# Side-chain swaps in a minibinder against a Campylobacteraceae cell division protein

The target was a cell division protein from Campylobacteraceae.

Target sequence: MNQNEINDLMYEVSVLLEAVLYFAGVDKKYLRKAAEVYVEMIDEALDDKDLKGVDEVIEVVKFLKADHPEFFKK

Starting binder sequence: NNNSDEEIVRALARRLIRIAEVALERAKRMGDPEAAERLRDIISRLESAYREGDDASVVLEIARELKVVIFGLIRAMQ

Modelled complex:
Amino acid sequence: MNQNEINDLMYEVSVLLEAVLYFAGVDKKYLRKAAEVYVEMIDEALDDKDLKGVDEVIEVVKFLKADHPEFFKK
Amino acid sequence: NNNSDEEIVRALARRLIRIAEVALERAKRMGDPEAAERLRDIISRLESAYREGDDASVVLEIARELKVVIFGLIRAMQ
């Protein structure tokens, strides 16, 4: 294992998370900030929940809309 | 901290699985069966890497394939 590869992987995951948030209706100008908040929320909000697959993403997006409605397209 | 590196890679692989599942649902809605089939293969390979504890280089290669598919879906939405 190599620290450069882990850093590259983290970067790719962050870009792909932005793409998924774009599918969910996040405005392009807020994608990076929304992705940062998403990561903070999922580690704390869903740690012990029995959520699987896309339901996990849907749940975090609901909280994101409630806390940061300004991130989303009208 | 090499022990935490394996935990980080597994967590990132799990997140990639969730991302790929969202993309698969999008490909289905768009009526793109070729993208959907690639995404199913990507999900299967990510699940194997997660289960087997594969290293960052394996997961990164799959992530880059996923990126190609997802960016293709974004272009098709334009």

All structures and effects of swaps were computational predictions, not measurements.

## L16F

L16F was predicted to bind worse than the starting design. On binder helix 1, leucine had touched only target V13, whereas phenylalanine also reached target L9, E12 and L16. Binder I19 lost target L17, so the ring may have disturbed neighbouring packing. The starting sequence remained the working design.

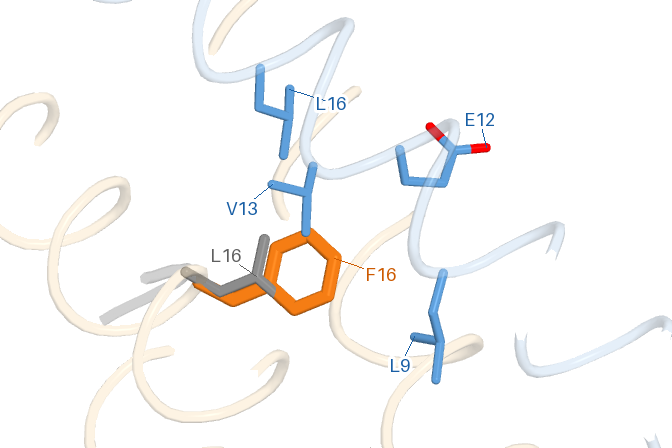
Binder swap L16F, old side chain gray and new orange, with target L9, E12, V13 and L16 in blue. Only one of the repeated predictions is pictured each time, with dashes for its possible hydrogen bonds; some don't hold up in repeat predictions, and the text doesn't count them.

## A23I/I70W

The A23I/I70W variant was predicted to bind about as well as the working design and was set aside. On helix 3, tryptophan added target A19 and V20 to isoleucine's contacts with L16 and F23. However, binder positions 23 and 26 lost touch with target F23, and binder I19 with target V20, suggesting that gains and losses cancelled.

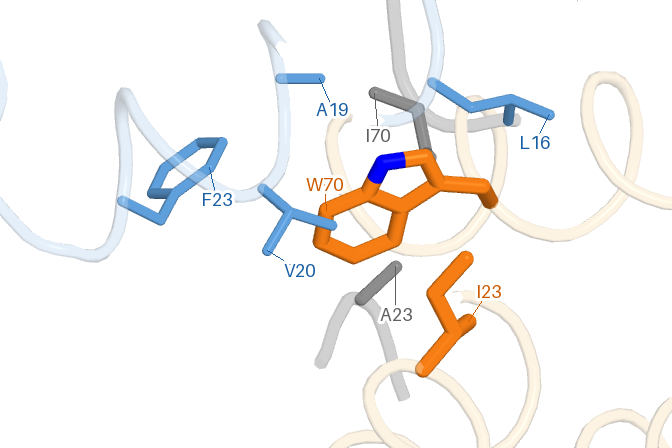
Binder swaps A23I/I70W with target L16, A19, V20 and F23.

## R15F

With R15F, the binder was predicted to bind better, and this became the working design. The helix 1 arginine had rested against target V13 alone, while phenylalanine also reached L17 and Y38. An aromatic ring probably suited this hydrophobic patch better than a charged side chain.

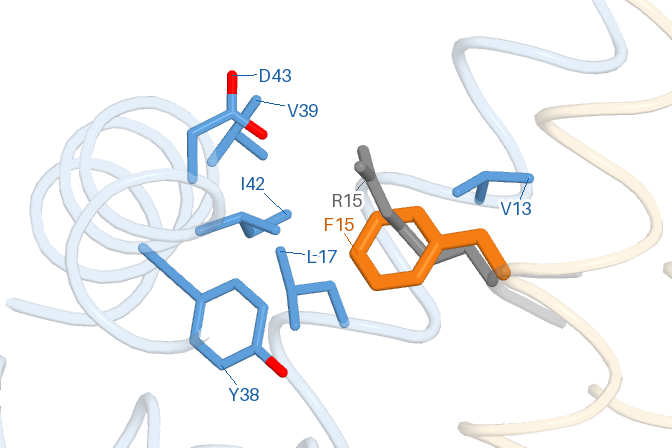
Binder swap R15F with target residues including V13, L17 and Y38.

## I19L

I19L was predicted to bind better and was carried forward. Leucine kept this helix 1 position against target L16 and V20 and recovered L17, a contact lost with R15F. Moving the branch point away from the backbone may have improved the fit, and leucine generally favors helices.

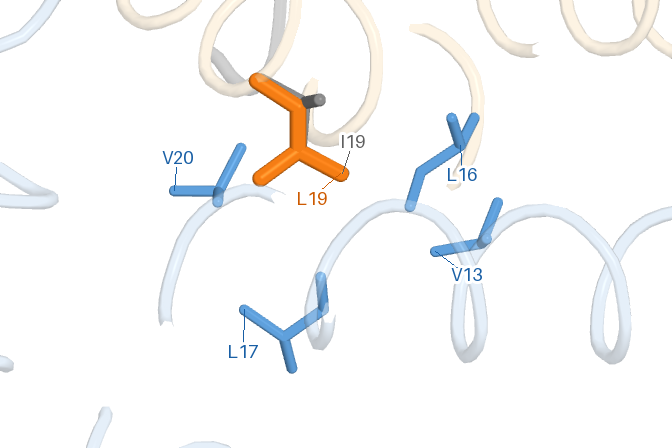
Binder swap I19L with target V13, L16, L17 and V20.

## D5L/L12I

Predicted binding was worse for D5L/L12I, which was dropped. Early in helix 1, position 5 traded target I6 for M1, and position 12 traded target V13 for M10. Binder V9 also lost target I6. Poorer coverage of I6 and V13 was a plausible cause, though neither swap was tested alone.

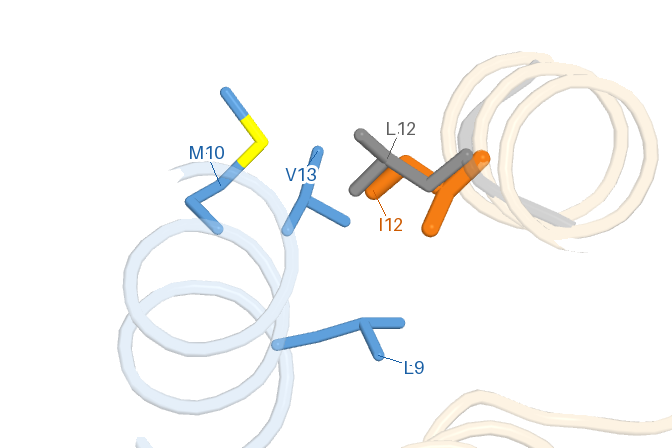
Binder swap L12I with target L9, M10 and V13.

## R26E/I70W

The R26E/I70W pair was predicted to bind worse and was not kept. Tryptophan again spread across target L16, A19, V20 and F23, while glutamate lost arginine's contact with F23. The neutral result for A23I/I70W cast suspicion on glutamate, but that variant had lost the same contact and had a different background, so the cause remained uncertain.

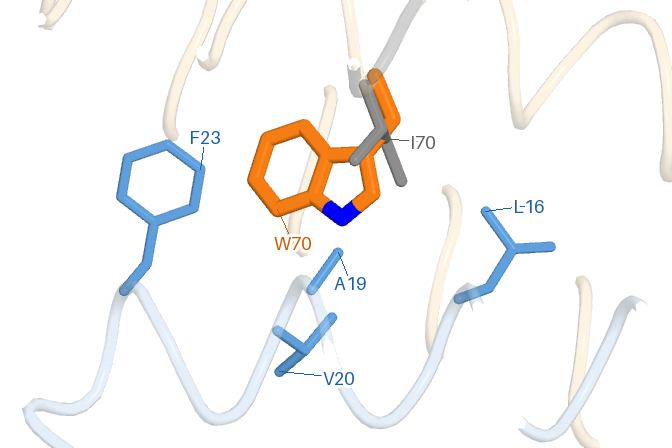
Binder swap I70W with target L16, A19, V20 and F23.

## L60K/A63I

L60K/A63I was predicted to bind far worse and was discarded. On helix 3, lysine replaced leucine's packing against target D8 and L9 with a salt bridge to D8. Isoleucine pressed on target E12, where alanine had only grazed the surface. Binder D5 and V9 also lost target I6, suggesting that the pair shifted the wider interface.

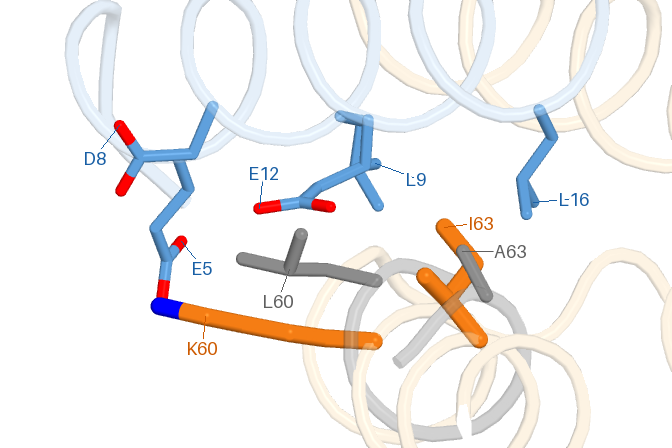
Binder swaps L60K/A63I with target residues including D8, L9 and E12.

## K67W

With K67W, predicted binding was far worse, and lysine stayed. This helix 3 lysine had lain against target E12 and L16 and formed a salt bridge with E12. The variant could not be placed reliably on the target, so lost charge pairing and excess bulk were only possible explanations.

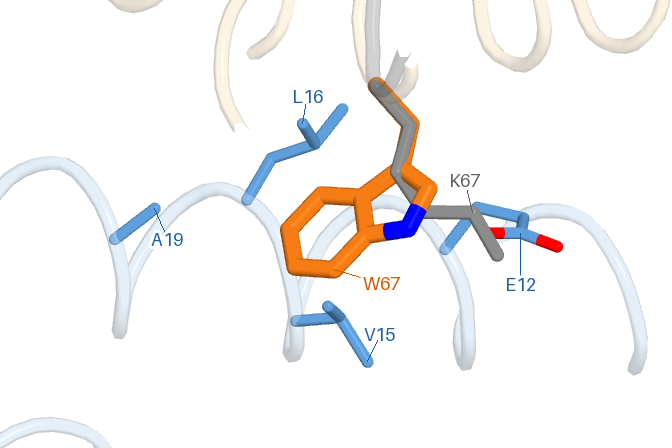
Binder swap K67W, overlaid on the earlier design's pose, with target E12, V15, L16 and A19.

## R18N/L66F

R18N/L66F was predicted to bind better and became the working design. On helix 1, asparagine stayed against target G53 and replaced arginine's salt bridge to E56 with a hydrogen bond. On helix 3, phenylalanine kept leucine's contact with target L16, while binder I70 gained target A19. The ring may have filled space better, but neither swap could be credited separately.

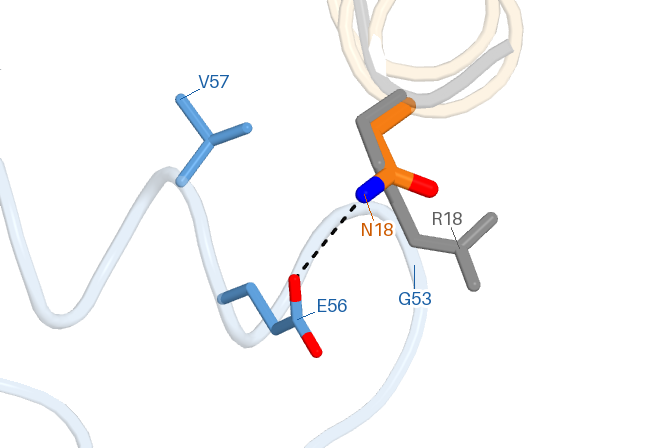
Binder swap R18N with target G53, E56 and V57.

## K67R

K67R left predicted binding essentially unchanged and was not adopted. Arginine preserved the salt bridge to target E12 and packed against V15 instead of E12. Taken with K67W, this suggested that the position favored a flexible, positively charged side chain.

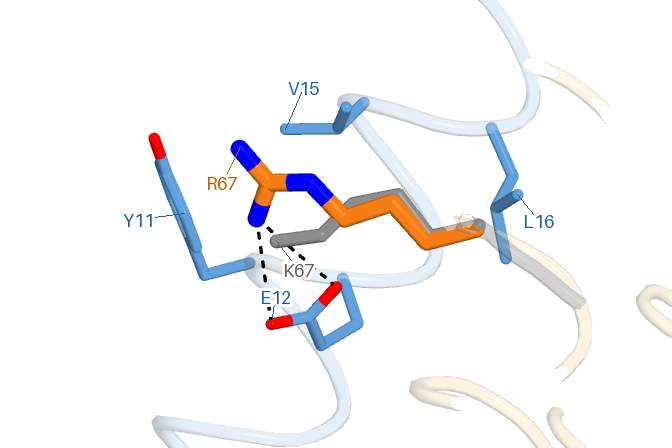
Binder swap K67R with target Y11, E12, V15 and L16.

## M77F

The M77F variant was predicted to bind about equally well, so methionine remained. At the end of helix 3, both side chains lay against target Y22 and F23. Either hydrophobic group apparently sufficed for this aromatic pair.

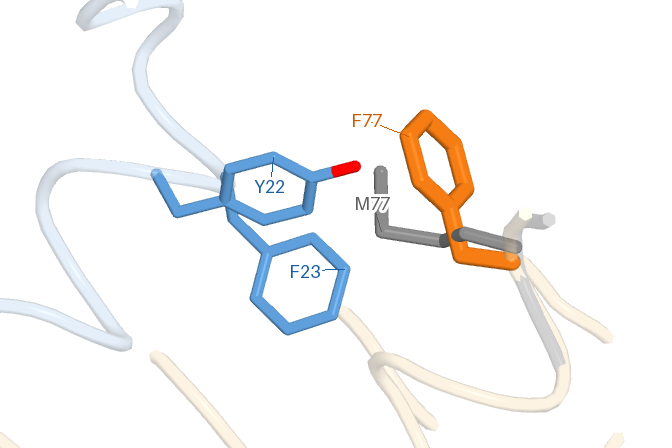
Binder swap M77F with target Y22 and F23.

## F66Y

F66Y was predicted to bind far worse, and phenylalanine was retained. Both rings touched target L16, although binder R26 lost a hydrogen bond to the backbone of target F23. The contacts did little to explain so large a drop. Burying a hydroxyl in nonpolar surroundings may have been costly.

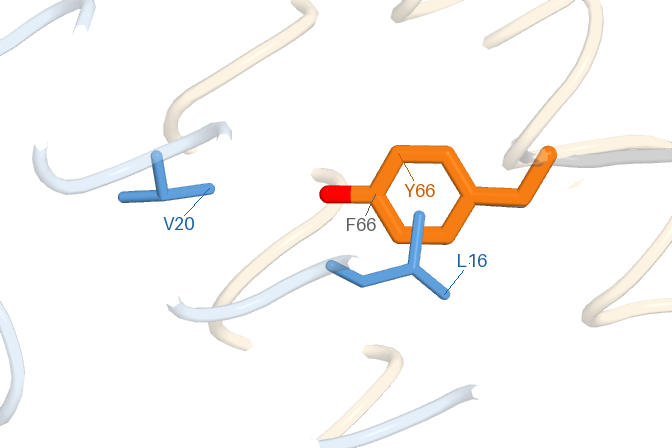
Binder swap F66Y with target L16 and V20.

## R14K/V22A/R26Q

Together, R14K/V22A/R26Q gave better predicted binding, and all three helix 1 swaps entered the working design. Position 14 had no stable target contact before or after. Alanine kept target V20 but gave up V54 and V57, and glutamine stayed against target F23 without arginine's hydrogen bond. Binder I70 gained target L16. Smaller side chains may have let the helices settle more favorably, though individual contributions were unresolved.

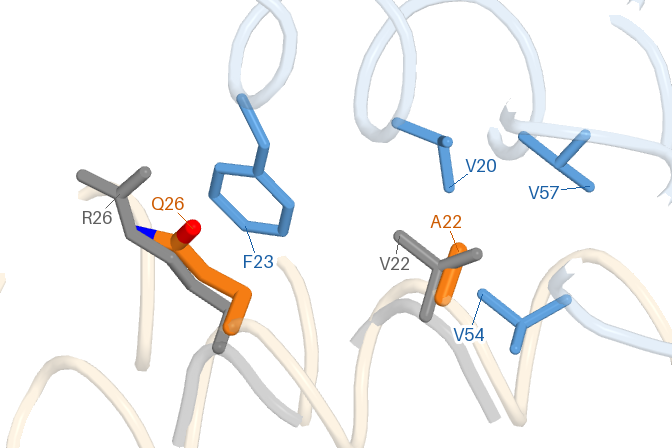
Binder swaps V22A/R26Q with target V20, F23, V54 and V57.

## N18F

With N18F, the binder was predicted to bind worse, so asparagine stayed. Phenylalanine touched target G53 and E56 but could not reproduce the hydrogen bond to E56. That carboxylate probably favored a polar partner, which both arginine and asparagine had supplied.

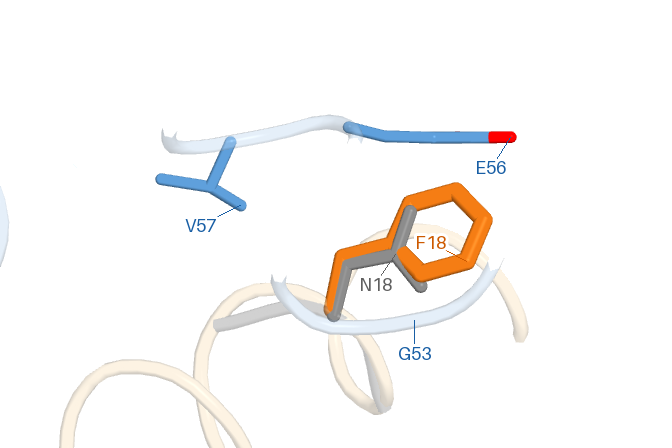
Binder swap N18F with target G53, E56 and V57.

## A63E/F71K

Predicted binding worsened with A63E/F71K, which was dropped. Replacing the small alanine with glutamate put a negative charge beside target E12, and binder R64 lost its salt bridges to target D8 and E12. Further along helix 3, lysine gave up phenylalanine's contact with target V15. Repulsion, lost hydrophobic packing or both could have been responsible.

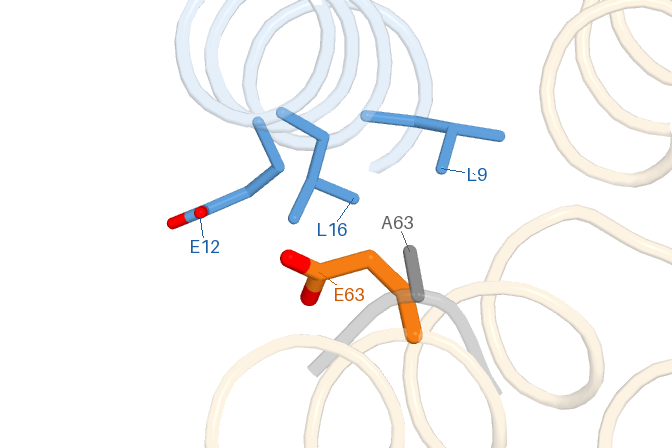
Binder swap A63E with target L9, E12 and L16.

## L16F/L60K

L16F/L60K was predicted to bind worse and was not kept. Phenylalanine again extended from target V13 to L9, E12 and L16, while lysine retained leucine's contacts and added a salt bridge to target D8. Meanwhile, binder R64 lost its own bridge to D8, binder L12 lost target V13, and binder F15 lost target L17. The new contacts seemed to displace useful ones.

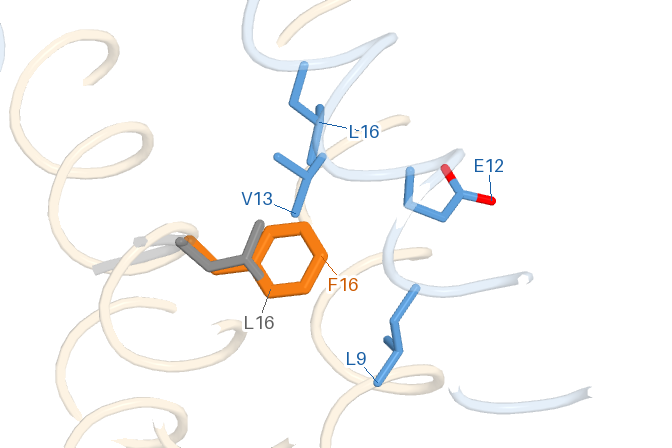
Binder swap L16F with target L9, E12, V13 and L16.

## R14K/R15F/R18N/I19L/V22A/R26Q/L66F

The best design combined these seven swaps. It was predicted to bind far better than the starting design, with a confidently modelled interface.

Final binder sequence: NNNSDEEIVRALAKFLINLAEAALEQAKRMGDPEAAERLRDIISRLESAYREGDDASVVLEIAREFKVVIFGLIRAMQ

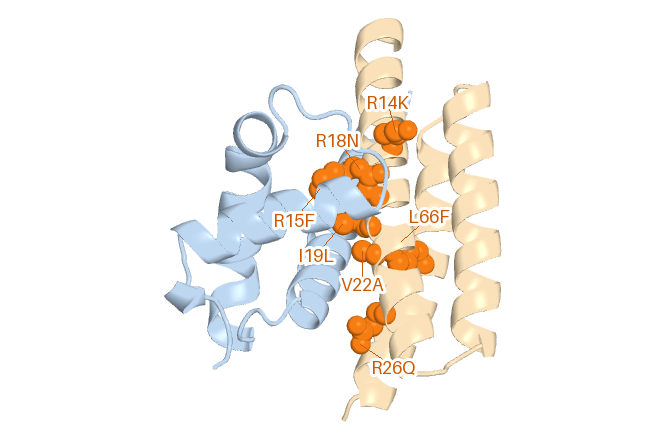
The final complex, with the target pale blue, the binder pale orange and the side chains that differ from the start as orange spheres.

The predictions favored a hydrophobic binder face along the target helix from L9 to F23. Binder F15 and L19 had the clearest support, each improving predicted binding as a single swap, and together covered target V13, L16, L17, V20 and Y38. Binder L12, L16 and L60 covered target L9 and V13, while binder F66, I70, F71, I74 and M77 extended nonpolar packing from target V15 to F23. Phenylalanine served about equally well at binder position 77.

Around this face, the favored designs gave the target's acidic residues polar partners: binder N18 for E56, binder R64 for D8 and E12, and lysine or arginine at binder position 67 for E12. Alanine at binder positions 22 and 63 and glutamine at 26 were also favored, though only on evidence from combined swaps.

The predictions argued against phenylalanine at binder positions 16 and 18, tyrosine at 66 and tryptophan at 67, and less certainly against lysine at 60 or 71 and glutamate at 26 or 63. Overall, they favored side chains matched to the local space and polarity over those that simply touched more of the target.